Engineer: The target is a DUF4440 domain-containing protein from Actinomycetes: MTTTDQRPVPSGTSTSSLAPQDPRSVEQLVAPVARRAVEIVRDMRPENSLSRLVTPEVGQHLARRAALTRRLRASTGYAPTRQLEVTGVRICVVNARTVEASCVLREPDRARFLAMRWELRHSGWRVTVLEIG

The starting binder is a nanobody: EVQLVESGGGVVQPGRSLRLSCAASGFTFSDYFMHWVRQAPGKGLEWIGNIMSHGFTIYNPSLKSLVTISRDDSTNTLYLQMNSLRAEDTAIYYCARYNFRGFFGPGGYAYWGKGTLVTVSS

The predicted pose of the binder on its target:
Amino acid sequence: MTTTDQRPVPSGTSTSSLAPQDPRSVEQLVAPVARRAVEIVRDMRPENSLSRLVTPEVGQHLARRAALTRRLRASTGYAPTRQLEVTGVRICVVNARTVEASCVLREPDRARFLAMRWELRHSGWRVTVLEIG
Amino acid sequence: EVQLVESGGGVVQPGRSLRLSCAASGFTFSDYFMHWVRQAPGKGLEWIGNIMSHGFTIYNPSLKSLVTISRDDSTNTLYLQMNSLRAEDTAIYYCARYNFRGFFGPGGYAYWGKGTLVTVSS
Repeated sequence: MTTTDQRPVPSGTSTSSLAPQDPRSVEQLVAPVARRAVEIVRDMRPENSLSRLVTPEVGQHLARRAALTRRLRASTGYAPTRQLEVTGVRICVVNARTVEASCVLREPDRARFLAMRWELRHSGWRVTVLEIG
Repeated sequence: EVQLVESGGGVVQPGRSLRLSCAASGFTFSDYFMHWVRQAPGKGLEWIGNIMSHGFTIYNPSLKSLVTISRDDSTNTLYLQMNSLRAEDTAIYYCARYNFRGFFGPGGYAYWGKGTLVTVSS
């Protein structure tokens, strides 16, 4: 039986009292963004669905990975798993404008890391570094 | 040019500890997430963990209790501490860095050292 929701990101209640620029507000974004990033790479989510939350450089890299997935599917019939659990969300508040975050991506036959750096920009928090293992 | 040189490997008895080092040069070490991976004989690469630019670490869950990754940005050195070593920990151990900042994984690029062999045998 699949365990309950793996979104340990604090609920809106825990973040409803935080200013949007508070670095602790990033914690609730980590799991949803991680899931969407993986789904983009799997070519199962529109490439622009993270455009408000990532830098153009990160968005472009995700788009390139999605294109590789489409080419592999077309040439071999490859189909990535649709299953994903995002667990183990942790953040480290580096300073008022920088948060580093990580989580574990659980797939049927493996676990991978996802690591990200968030930086506060004029338009809000943005992922400026994203690594998927 | 980017260079990563692992050291500290050798033959060690089960149950003992070992600390591996990785000397980095040719890039601004403090700007990059750094990784340890290993390859046991006849097996594929297994990710051990990484350490982010500001020292925050994440580990492969199956190895989490056995390893600690640290970095010293003043000496451009990455470390892997391994405890309670077992025969299945016999492998070539590599430190690794992304080819471009921000991505690592299938289809991505990484710089690797030559590796350092750890043999755990009684």

What is the site like?

Analyst: It is mostly strands, mixing hydrophobic target residues such as Val94, Phe113 and Val129 with charged Arg90, Glu100, Arg117 and Glu131. Numbering is sequential along each chain, not an antibody scheme. Every structure and binding outcome here comes from computation rather than experiment.

Engineer: What does H54R do in the binder's CDR2?

Analyst: Predicted affinity rises sharply. The model cannot place the starting binder reliably, whereas Arg54 rests against target Cys92, perhaps helped by its longer reach. This mutant becomes the parent, the design that further mutations build on.

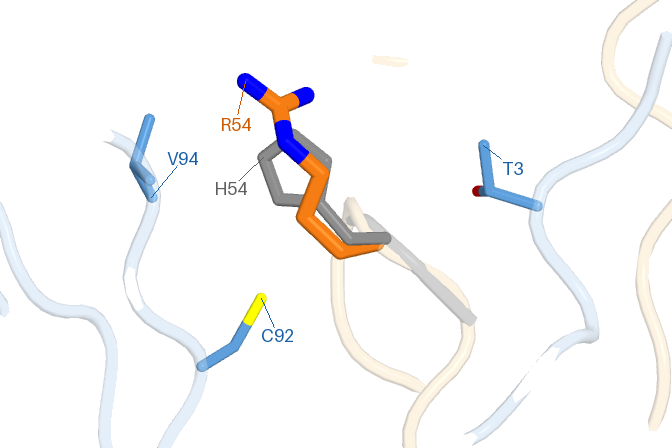
H54R near target Cys92 and Val94, with the old side chain gray, the new one orange and target residues blue. Here and below, any dashes link polar atoms that lie close in one sampled model; the text counts only contacts that most of the models share.

Engineer: And G55T, next door?

Analyst: It brings a large predicted loss. Gly55 has no consistent target contact, yet the mutant lacks a reliable pose. The loop may need glycine's small size or backbone freedom.

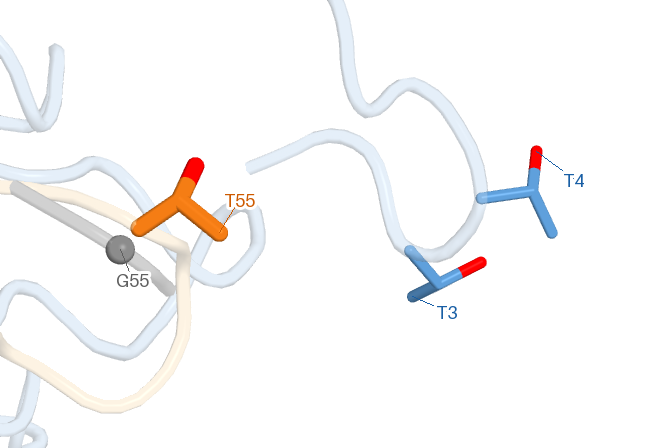
G55T with target Thr3 and Thr4.

Engineer: What about G55L with F56L?

Analyst: The pair is far less likely to bind, by the model. The parent's Phe56 lies against target Gln6, Ile91 and Cys92, while the mutant's placement is uncertain. This comparison alone cannot separate the mutations.

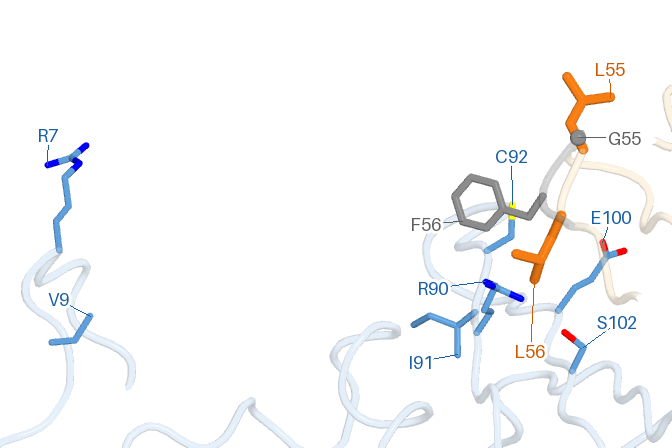
G55L and F56L with target Arg90, Ile91 and Cys92.

Engineer: And F56L alone?

Analyst: Predicted affinity rises, making this the parent. Leu56 trades the ring's contacts for packing against target Arg90, whose hydrocarbon stem may suit leucine. That points to G55L as the cause of the pair's loss.

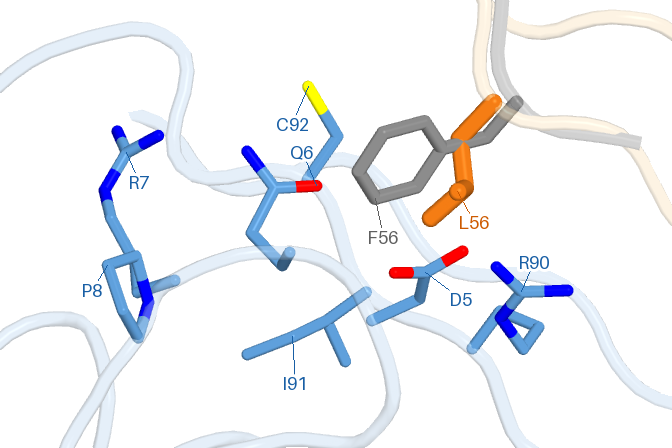
F56L with target Gln6, Arg90, Ile91 and Cys92.

Engineer: How does F104Y fare in CDR3?

Analyst: Predicted affinity is about level, so the parent stays. Phe104 has no persistent partner here, and Tyr104 only grazes target Glu57 and Arg64. Binder Met52 also stops packing against target Glu100. The added hydroxyl appears to offer little.

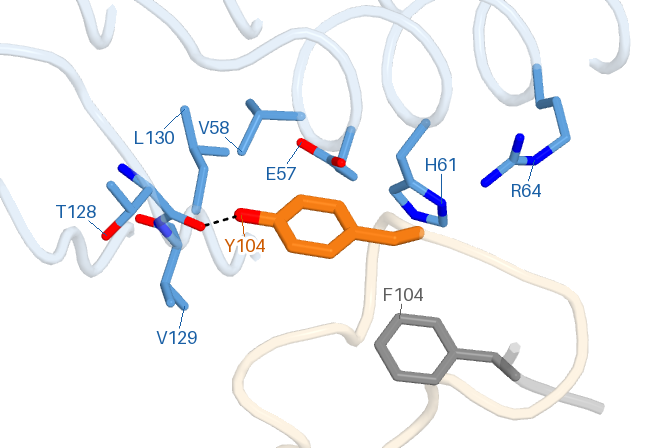
F104Y with target Glu57 and Arg64.

Engineer: And R101Y in the same loop?

Analyst: There is no clear predicted gain or loss. Arg101 brushes target Val129, while Tyr101 brushes target His61 and Arg64, so both seem peripheral. Binder Trp47 loses its packing against target Val104. Arg101 is kept.

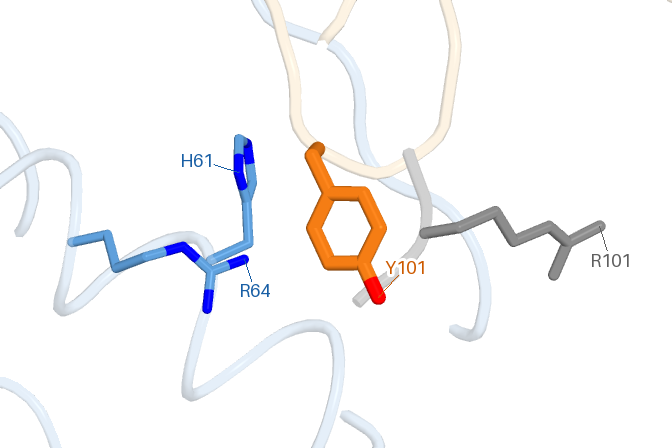
R101Y with target His61 and Arg64.

Engineer: What about I58Y in CDR2 with F100I in CDR3?

Analyst: Predicted affinity falls steeply. In the parent, Ile58 sits against target Arg90 and Ser102, and Phe100 against target Val129. The mutant has no dependable pose. Tyrosine might crowd the strands, or isoleucine might fit less well than the ring, but neither is isolated.

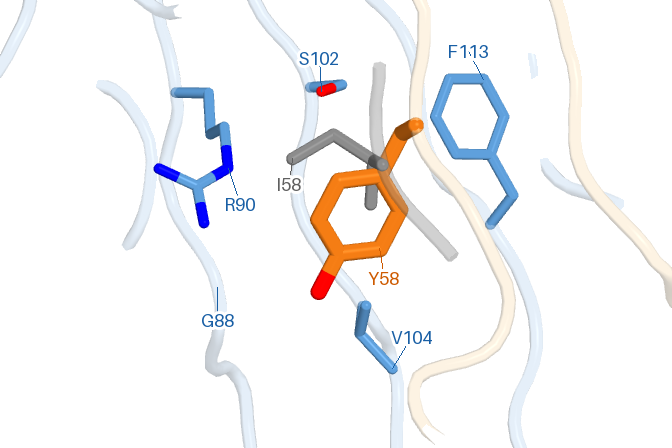
I58Y with target Arg90 and Ser102.

Engineer: And R54K with Y109L in CDR3?

Analyst: This mutant is about as likely to bind, by the model, and is not carried forward. Arg54 packs against target Cys92 and hydrogen-bonds to the backbone of target Val94. Lys54 packs against both without that bond, suggesting either long, positive side chain serves. Neither Tyr109 nor Leu109 holds a steady contact.

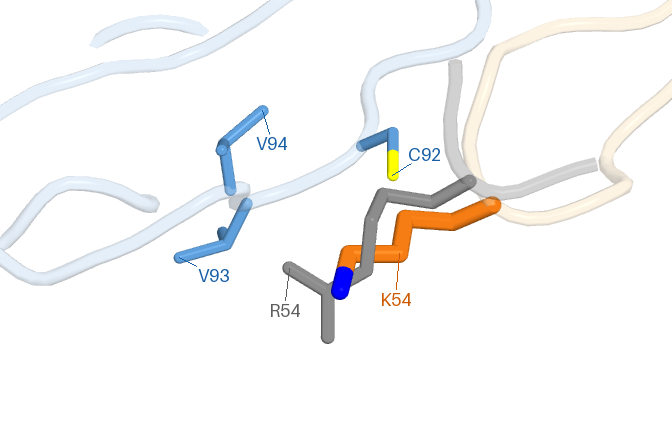
R54K with target Cys92 and Val94.

Engineer: What does S53L do in CDR2?

Analyst: The predicted loss is large. Ser53 hydrogen-bonds to target Glu100 through both backbone and side chain. Leucine would put a bulky, nonpolar group beside that carboxylate, which may explain why the mutant cannot be placed reliably.

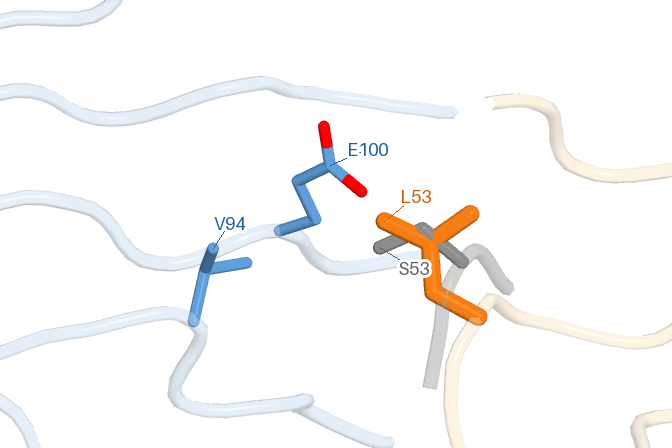
S53L with target Val94 and Glu100.

Engineer: And S53T?

Analyst: Predicted affinity holds roughly steady. Thr53 keeps the side-chain bond to target Glu100 but drops the backbone one, and binder Phe100 gains packing against target Ala115. Set beside leucine, this suggests a small hydroxyl-bearing residue matters. The parent keeps serine.

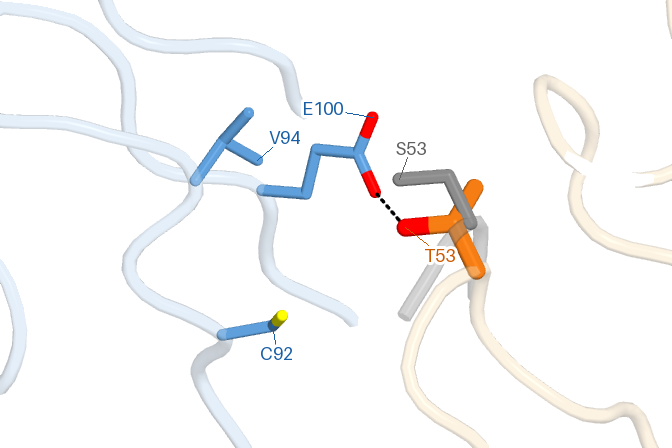
S53T with target Cys92, Val94 and Glu100.

Engineer: How about L56E with F100R?

Analyst: Together they leave predicted affinity essentially unchanged. Glu56 replaces leucine's packing with a salt bridge to target Arg90. Arg100 gives up packing against target Val129 and sits near the like charge of target Arg117, while binder Thr57 loses its backbone bond to target Arg90. These effects may cancel, and the parent stands.

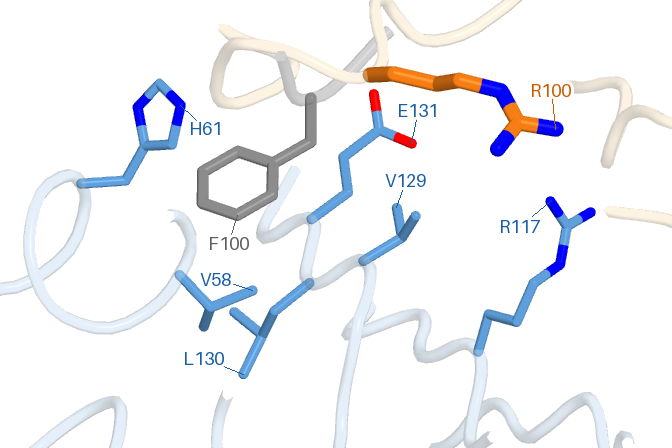
F100R with target Arg117 and Val129.

Engineer: What about N50Y in CDR2?

Analyst: By the model, it is much less likely to bind. Asn50 hydrogen-bonds to target Ser102, and with tyrosine no convincing pose emerges. The ring is probably too large for this close polar contact.

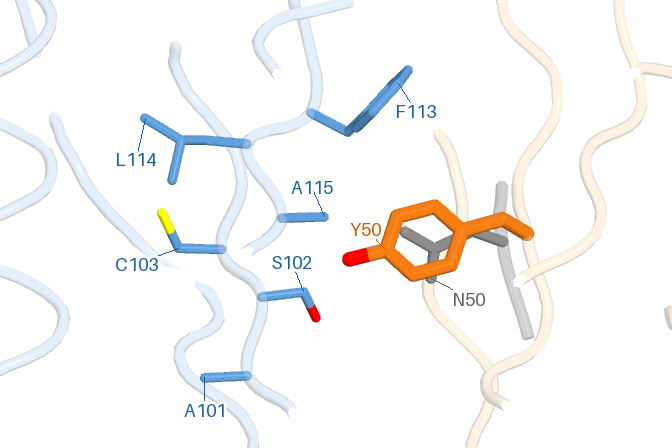
N50Y with target Ser102 and Phe113.

Engineer: And Y98A with Y109F, both in CDR3?

Analyst: Predicted affinity falls. Ala98, like Tyr98, only skims target Glu131, and Phe109 gains packing against target Phe113. The contacts do not explain the loss.

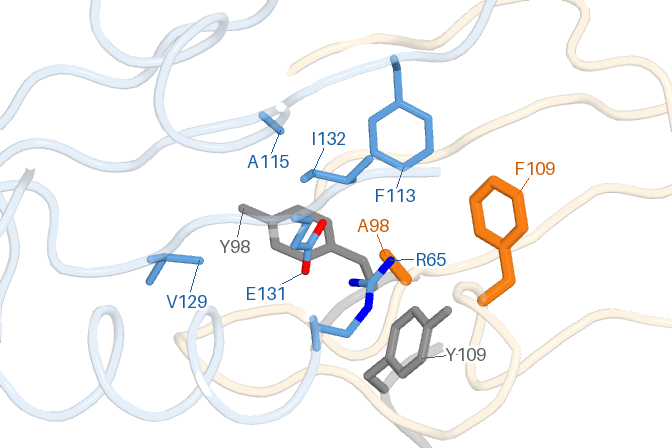
Y98A and Y109F with target Phe113 and Glu131.

Engineer: What does F33H do in CDR1?

Analyst: A large predicted loss follows. Phe33 covers target Glu100, Ala101 and Ala115, whereas the mutant's position is unresolved. A smaller, more polar ring probably suits those alanines poorly.

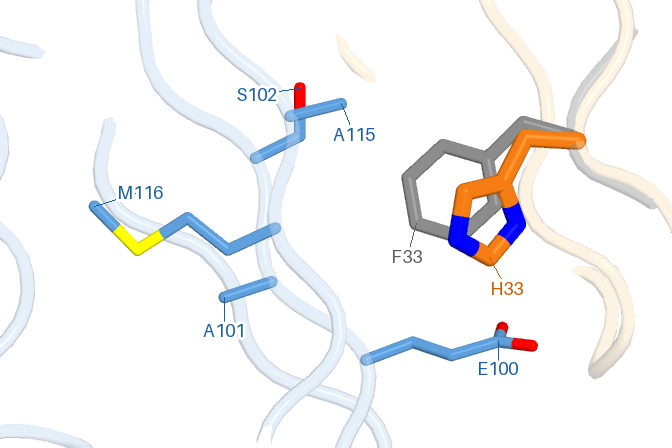
F33H with target Glu100, Ala101 and Ala115.

Engineer: And R54K with Y98D?

Analyst: Predicted affinity falls sharply. The parent's Arg54 contacts target Cys92 and Val94, and its Tyr98 grazes target Glu131, but the mutant has no trustworthy pose. Since Lys54 is tolerated alongside Y109L, suspicion falls on Asp98, which could repel that glutamate, though no mutant isolates it.

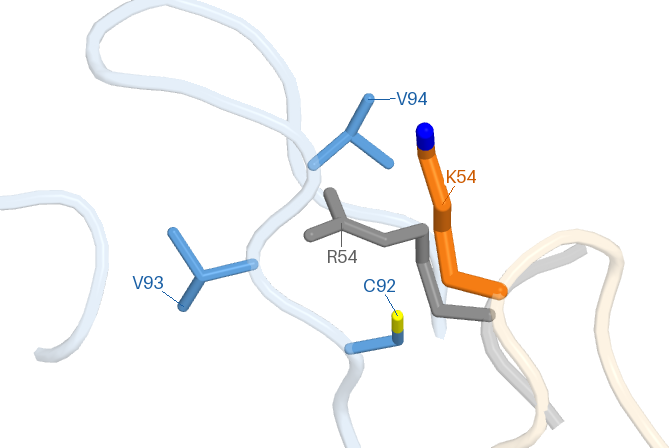
R54K with target Cys92, Val93 and Val94.

Engineer: What about T57A in CDR2 with N99S in CDR3?

Analyst: The predicted gain is large, and this becomes the parent. Ala57 keeps threonine's backbone hydrogen bond to target Arg90, while Ser99 loses asparagine's faint touch on target Glu131. Elsewhere, binder Phe33 gains packing against target Met116 and Glu131, and binder His35 gains a hydrogen bond to that glutamate. Smaller side chains may let the binder settle closer, but neither mutation can take the credit alone.

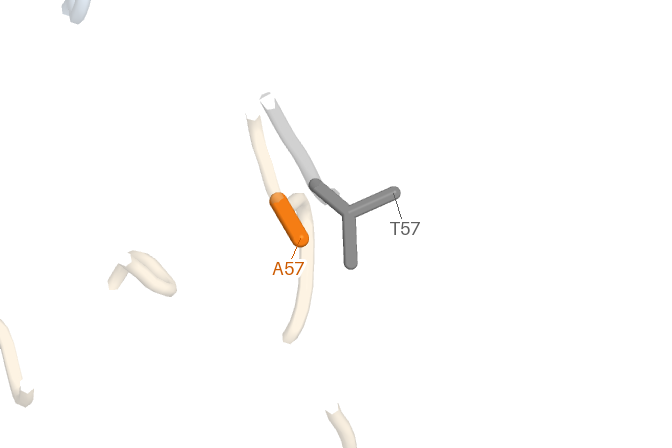
T57A, with no target residue near enough to draw.

Engineer: Which design ranks highest overall?

Analyst: The one carrying H54R, F56L, T57A and N99S, with a confidently modelled interface and predicted affinity far above the start: EVQLVESGGGVVQPGRSLRLSCAASGFTFSDYFMHWVRQAPGKGLEWIGNIMSRGLAIYNPSLKSLVTISRDDSTNTLYLQMNSLRAEDTAIYYCARYSFRGFFGPGGYAYWGKGTLVTVSS

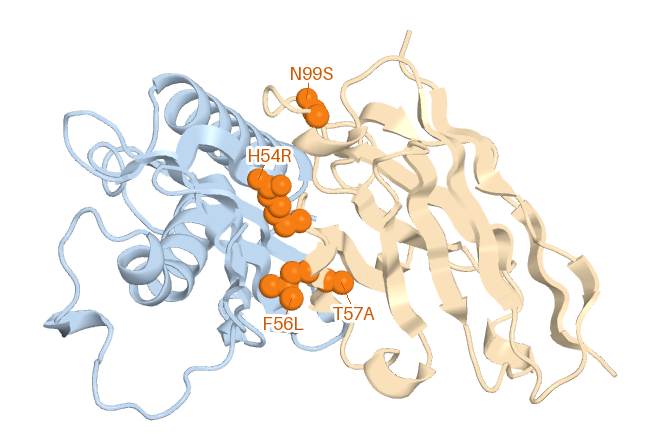
The whole complex, with the target pale blue, the binder pale orange and side chains that differ from the start as orange spheres.

Engineer: What does this target want from a binder?

Analyst: The predictions favor a CDR2 fitted closely to the strands. That means Asn50 bonding to target Ser102, serine or threonine at 53 for target Glu100, a long positive side chain at 54 against target Cys92 and Val94, and glycine at 55. Binder Leu56, Ile58 and the backbone of Ala57 engage target Arg90, and small residues at 57 and 99 are favored as a pair.

Aromatic residues carry much of the remaining modelled interface: binder Phe33 on target Ala115 and Met116, binder Trp47 and Tyr98 on target Phe113, and binder Phe100 on target Val129. Binder His35 adds a polar link to target Glu131. The predictions argue against bulk at binder positions 50, 53 and 55, histidine at 33 and, less certainly, removing the ring at 98 or combining Tyr58 with Ile100.